Tuning a minibinder against a RapGH repressor

The starting design is a 79-residue minibinder that lays its first two helices against a RapGH repressor from Flavobacteriales, possibly a single domain of that protein.

Target sequence: MTLTPEKIEFLKSFGKRIETLRNEKKLSLRQLSQNCDIDYSDISKIEKGLRNIQISTILELAKGLDIQPKQLFDFETDKS

Starting binder: SSIRSRIINLLGAVKVLAEQDLNPKEAKVVMEVVESGMKKVKKFASEELFEEVKKSLKKAVENLDEELRKAFIELIESF

Computed backbone of the complex, before any changes:
């Protein structure tokens, strides 16, 4: 897989968005992993922007967070 | 965030997702991402910048299956 600057920036922003939403829902990595078909170590890597993602993984994360998938792409409402 | 950051994230998302084999449900989600991102970019970008974004998005989806590529092109052109 070829990582362009845009892909790298997206993966970092996406990972941060997941971490933010997981924390807002007060879920640990293991608790989120229990809600979807993703191992918690993989979730940790995704949150750090260290893993390319498949759309199927995105759908599983949305299910685990109990949100619509499109909410995972709302980076700019990012809170401090 | 800046308009530059919005554009980079939109292009990056599409480049990551449009490389994949998408079933109809998945394709719908990606199209929603594109539509939402384009609305936000159009709101803040100059017309010239927005036209460049449209060109970049069309290139990012060019390798999809013909039917899906046409659907994405139609969406992009609707803006």

On binder helix 1, A13, V16 and L17 cover a hydrophobic patch formed by target F10, I55 and F73. In the following loop, binder Q20 hydrogen-bonds to the backbone of target I53 and I55. Helix 2 brings V29 and V33 against the same face, and salt bridges line the edges. Nothing here is measured: the structures are predicted, and every effect on binding is a judgement drawn from a model's rating of the interface.

Each round modifies the reference, meaning the best design so far, and is compared with it. Residues belong to the binder unless marked as the target's.

Round 1 makes S1K/L17F. S1 only grazes target E76, while L17 rests on target I55 and F73. The modelled interface is essentially unchanged. K1 settles against target E76 and F17 also reaches target F10 and I58, but A13 loses target F73, so the larger ring may simply redistribute the packing.

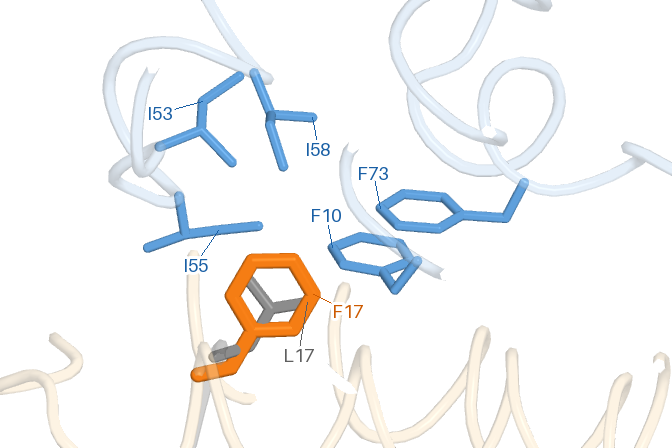
L17F near target F10, I55, I58 and F73, with the old side chain gray, the new one orange and target residues blue. Throughout, dashed lines are the polar contacts of just the one model drawn; a bond that most other predictions lack is treated as absent in the text.

Round 2 tries S5G, at a helix 1 serine with no stable target partner. The modelled interface deteriorates. G5 forms a backbone hydrogen bond with target T77, and its neighbours shift their contacts toward the target's C-terminal tail: I8 leaves target E6 and E9, and N9 releases target S13. That trade, or glycine's low helix propensity, may be the cost.

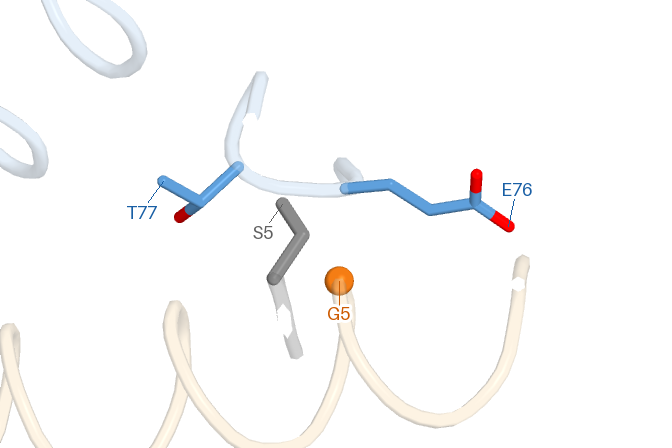
S5G beside target E76 and T77.

Round 3 combines R6I/N9D/E32K. R6 forms a salt bridge with target E76, N9 touches target S13 and F75, and E32 on helix 2 skims target K70. The modelled interface deteriorates sharply, and the binder can no longer be placed reliably. Removing a positive charge and adding a negative one near the acidic tail is a plausible cause, though no substitution is isolated.

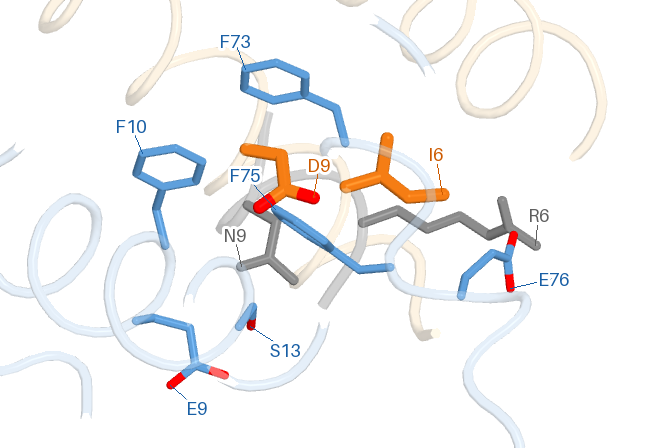
N9D and R6I laid onto the reference pose, near target S13, F75 and E76.

Round 4 tests R6M/L11V, replacing the arginine paired with target E76 and a helix 1 leucine that brushes target E6. This time the modelled interface holds steady. M6 still leans on target E76 and V11 meets target E6, suggesting that the salt bridge is dispensable here.

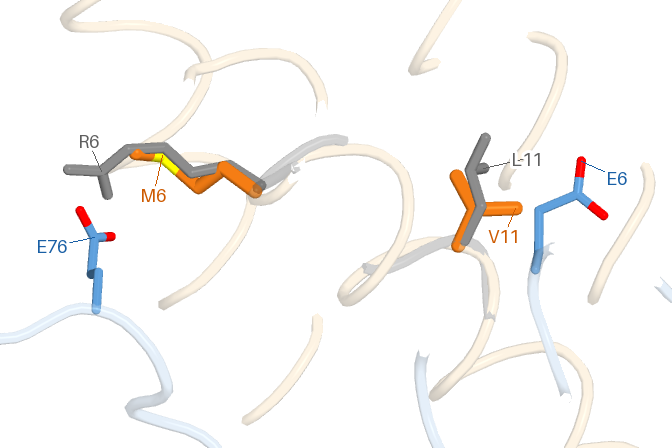
R6M and L11V with target E6 and E76.

Round 5 introduces I8R/N9Q/L11R along helix 1. I8 lies against target E6 and E9, N9 against target S13 and F75, and L11 near target E6. The modelled interface deteriorates. R8 and R11 form salt bridges with target E9 and E6, but Q9 lacks the hydrogen bond to target S13. Exposed ion pairs may repay too little of what is lost.

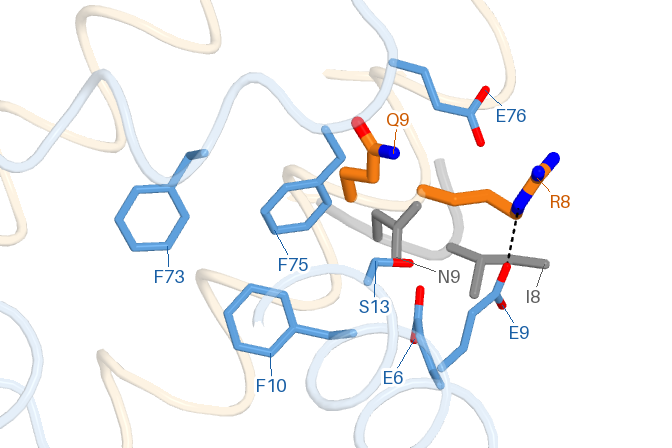
N9Q and I8R near target E6, E9, S13 and F75.

In round 6, A13V/E19N alters the alanine facing target F10 and F73 and the helix 1 glutamate paired with target K7. The result is a poorer modelled interface. V13 keeps both aromatic neighbours, but N19 finds no lasting partner and K15 loses its salt bridge to target E6. Crowding or lost charge pairing could be responsible.

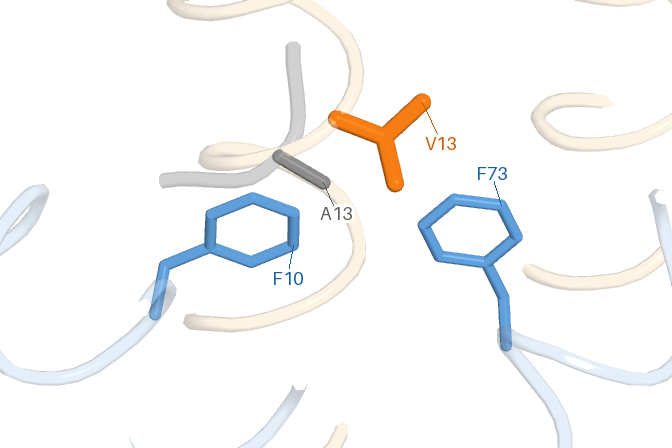
A13V against target F10 and F73.

Round 7 makes A13V/Q20E, changing that same alanine and the loop glutamine bonded to the backbone of target I53 and I55. Again the modelled interface deteriorates. E20 keeps the bond to target I55 but not I53, probably because a carboxylate cannot donate a hydrogen bond. L17 also loses target F73, and either substitution could contribute to the decline.

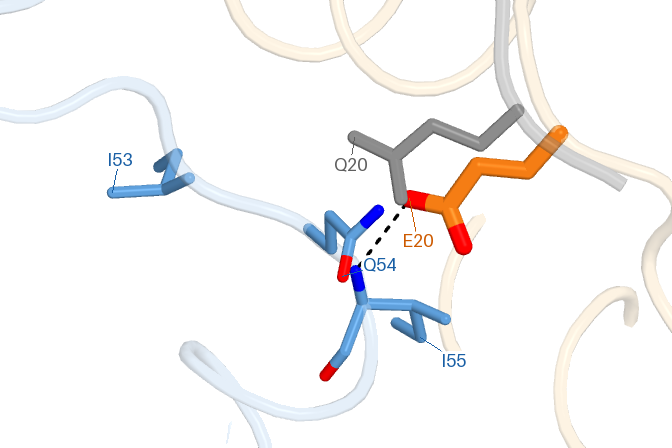
Q20E beside target I53, Q54 and I55.

Round 8 brings S5G/N9A/V33I. S5 has no regular partner, N9 meets target S13 and F75, and V33 touches target F73. The modelled interface improves, and this design becomes the reference. A9 nestles against target F73 and F75, I33 extends to target K70, and G5 grazes target F75. Since S5G alone is unfavorable, the gain probably involves the hydrophobic changes at 9, 33 or both.

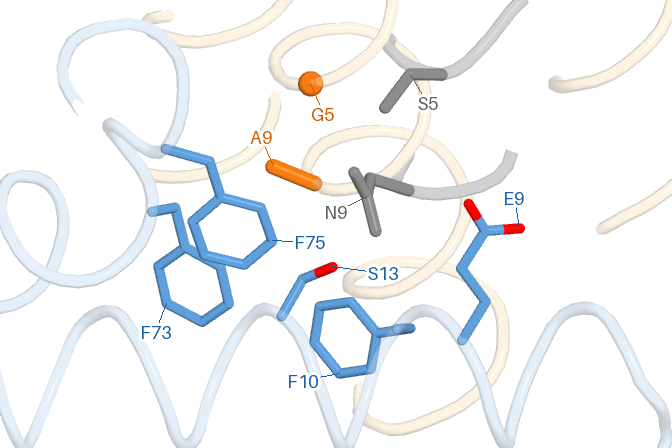
N9A and S5G near target F10, S13, F73 and F75.

Round 9 places S2Y in the N-terminal loop, where serine makes no consistent contact. The modelled interface stays level. Y2 lies against target E76, a peripheral contact that apparently adds little.

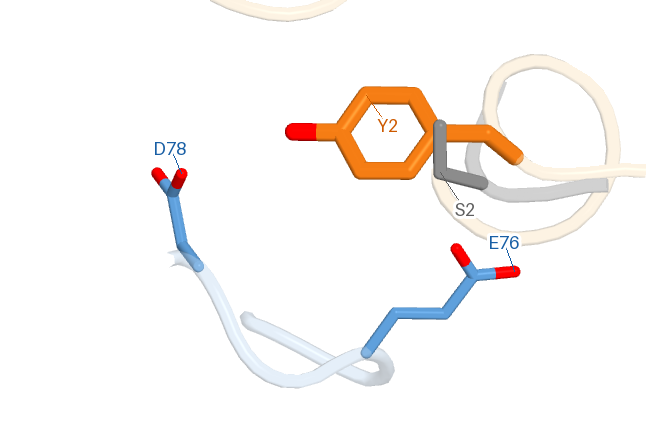
S2Y near target E76 and D78.

Round 10 tries G12V, at a helix 1 glycine that scarcely reaches target F10. The modelled interface improves, and V12 is carried forward. Valine contacts target E6 and F10, plausibly filling a gap beside the ring. Although I8 loses target E9 and F10, the tail gains partners: S2 and G5 hydrogen-bond through their backbones to target E76 and T77, and R6 pairs with target D74.

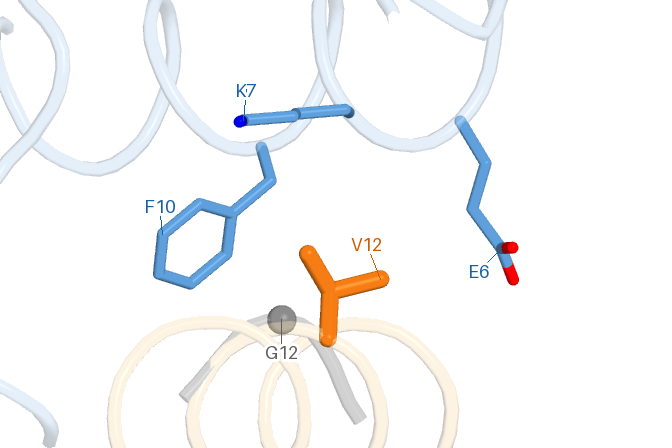
G12V with target E6, K7 and F10.

Round 11 combines R6H/Q20H/I33D. R6 pairs with target D74, Q20 holds the backbone of target I53 and I55, and I33 sits on target K70 and F73. A large deterioration of the modelled interface follows, leaving no dependable pose. Burying aspartate against phenylalanine is probably costly, but either histidine may share the blame.

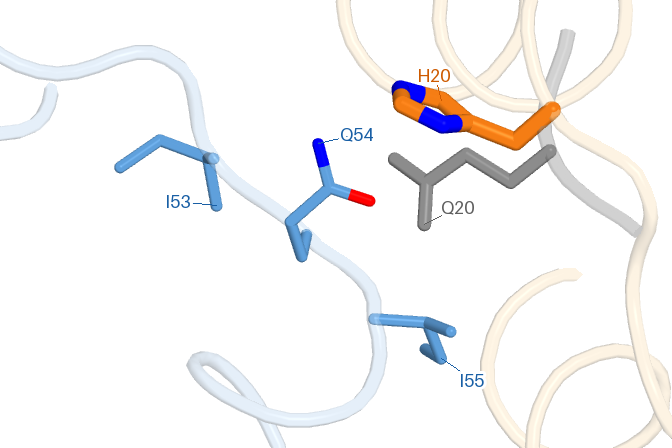
Q20H laid onto the reference pose, beside target I53, Q54 and I55.

Round 12 tests R4Y/V29I/S36D. R4 on helix 1 has no stable contact, while on helix 2 V29 touches target L59 and P69 and S36 touches target K70. Little changes in the modelled interface. I29 and D36 keep those partners and Y4 only skims target K79, so these sites appear tolerant.

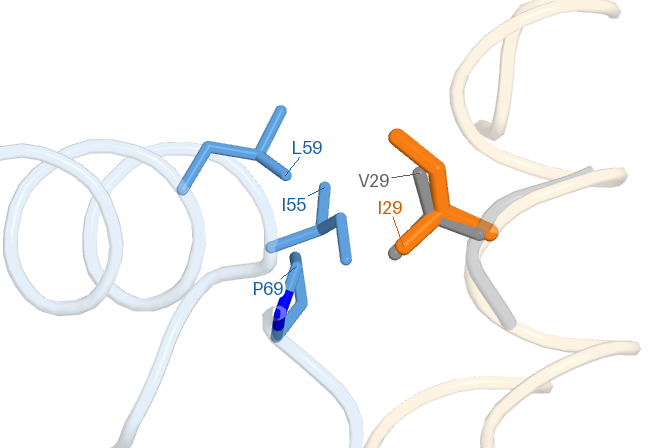
V29I near target I55, L59 and P69.

Round 13 makes A13V alone, at the alanine against target F10 and F73. The modelled interface deteriorates severely. V13 touches the same rings, but L17 loses target F73. The likely explanation is a tight fit, in which a branched side chain props apart surfaces that a methyl group lets meet.

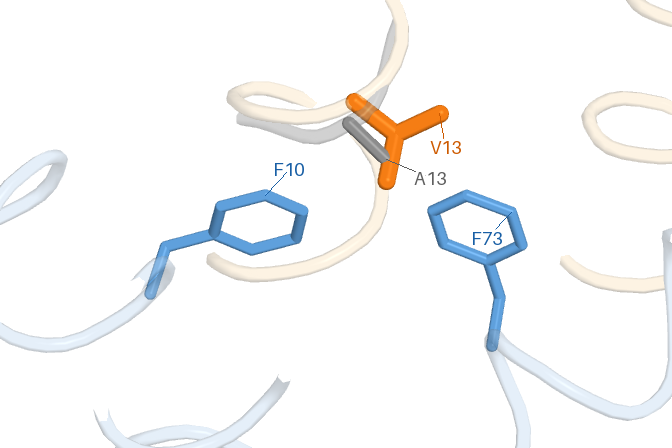
A13V with target F10 and F73.

Round 14 applies S1G/A13V/L22F. S1 contacts target E76, A13 target F10 and F73, and the loop residue L22 target I55. The modelled interface deteriorates. G1 makes a backbone hydrogen bond to target E76, F22 hardly reaches target I55, and V13 keeps its neighbours while L17 again loses target F73. Given round 13, valine is the leading suspect.

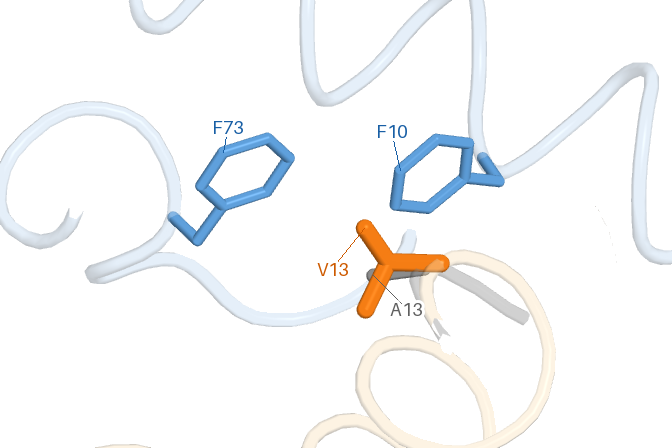
A13V beside the rings of target F10 and F73.

Round 15 makes V12G/Q20E/E26Q. V12 touches target E6 and F10, Q20 bonds to target I53 and I55, and E26 on helix 2 rests on target I55. The modelled interface comes out about even. E20 and Q26 both retain target I55, the tail bonds from round 10 vanish, and I8 returns to target E9 and F10 as G12 falls short. The contacts do not explain why undoing a helpful substitution costs so little here.

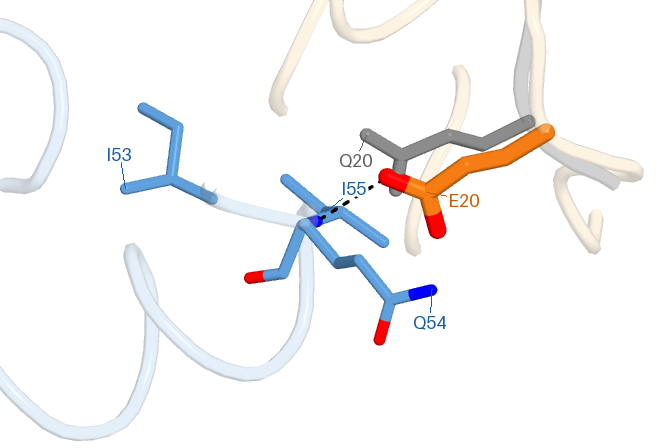
Q20E with target I53, Q54 and I55.

Round 16 introduces S2N/V16I. The S2 backbone bonds to target E76, and V16 on helix 1 now only brushes target K7 and I53. The modelled interface improves, and both substitutions join the reference. I16 reaches target M1, F10 and I53, N2 adds a hydrogen bond to the backbone of target T77, and R6 and K40 regain salt bridges to target E76 and D74. Fuller packing, a better-held tail or both could account for it.

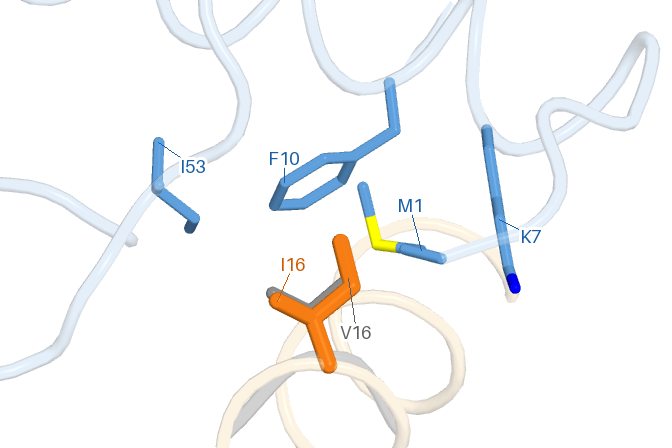
V16I among target M1, K7, F10 and I53.

Round 17 tries G5H, where glycine's backbone bonds to target T77. The modelled interface neither improves nor deteriorates appreciably. H5 keeps the backbone pairing and lies along target T77, K79 and S80, but N2 loses its bond to target T77 and R6 its salt bridge to target E76, perhaps cancelling the gain.

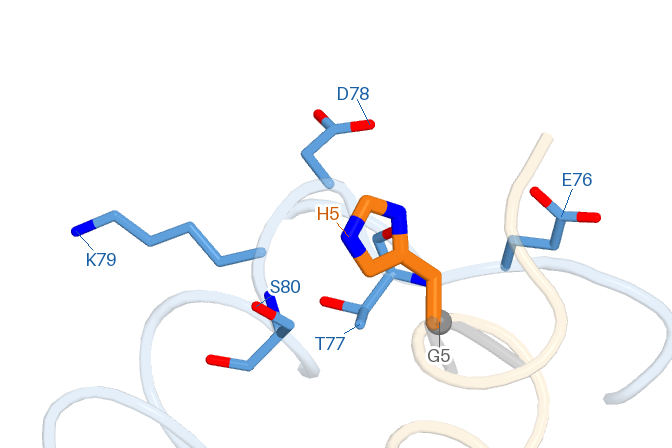
G5H along target residues E76 to S80.

In round 18, E32R reverses a charge on helix 2 that lies just within reach of target K70. The modelled interface is much as before. R32 is equally marginal, which probably explains why its charge matters little.

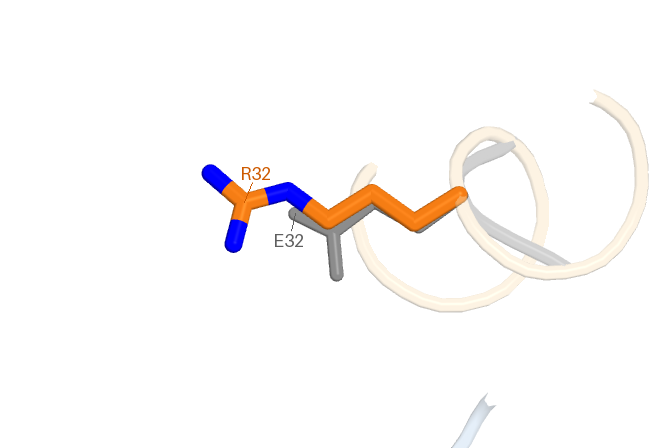
E32R, with no target residue close enough to be drawn.

Round 19 makes A9F/K40N. A9 touches target F75, and K40 on helix 2 pairs with target D74. The modelled interface deteriorates. F9 contacts target F10, S13, F14, F73 and F75, yet N40 gives up the salt bridge, and N2 and G5 lose hydrogen bonds to the tail. The ring may displace the tail, though its effect cannot be separated from that of K40N.

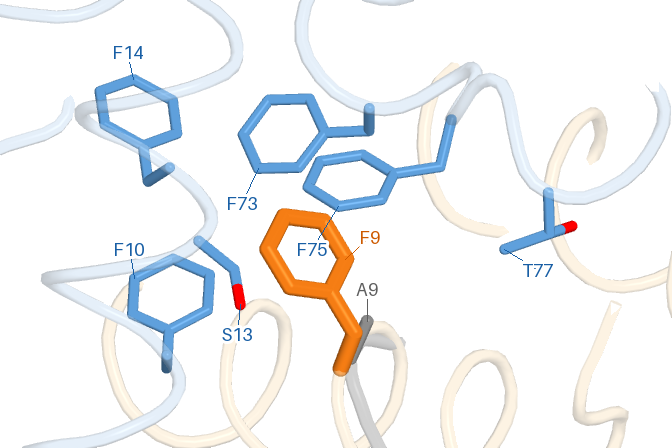
A9F among target F10, S13, F14, F73 and F75.

The best design overall is that of round 16, carrying S2N/G12V/V16I on top of S5G/N9A/V33I. Its modelled interface is confidently predicted and greatly improved over the start.

Final binder: SNIRGRIIALLVAVKILAEQDLNPKEAKVVMEIVESGMKKVKKFASEELFEEVKKSLKKAVENLDEELRKAFIELIESF

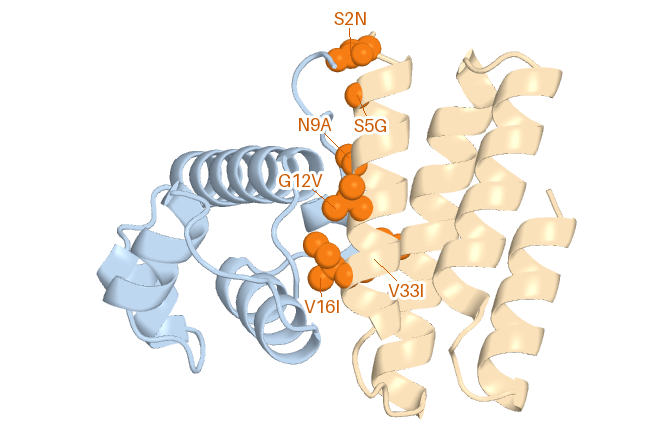
The final complex, with the target pale blue, the binder pale orange and side chains that differ from the start as orange spheres.

The predictions favor a closely fitted hydrophobic face over target F10, I53, I55, F73 and F75. The clearest requirement is alanine rather than valine at binder position 13. Valine at 12 helps on its own, although round 15 shows that its value depends on context. Alanine at 9 and isoleucine at 16 and 33 belong to favored combinations, while L17, L22 and V29 complete the nonpolar surface.

Around that core, the favored design uses Q20 to hydrogen-bond to the backbone of target I53 and I55, and N2, G5, R6 and K40 to hold the acidic tail, though several of these tolerate replacement. Besides crowding position 13, the predictions caution against acidic or bulky residues at 9 and aspartate at 33, each seen only alongside other substitutions. Extra contacts or salt bridges at the rim bring little predicted benefit, so the size and fit of the central side chains deserve attention first.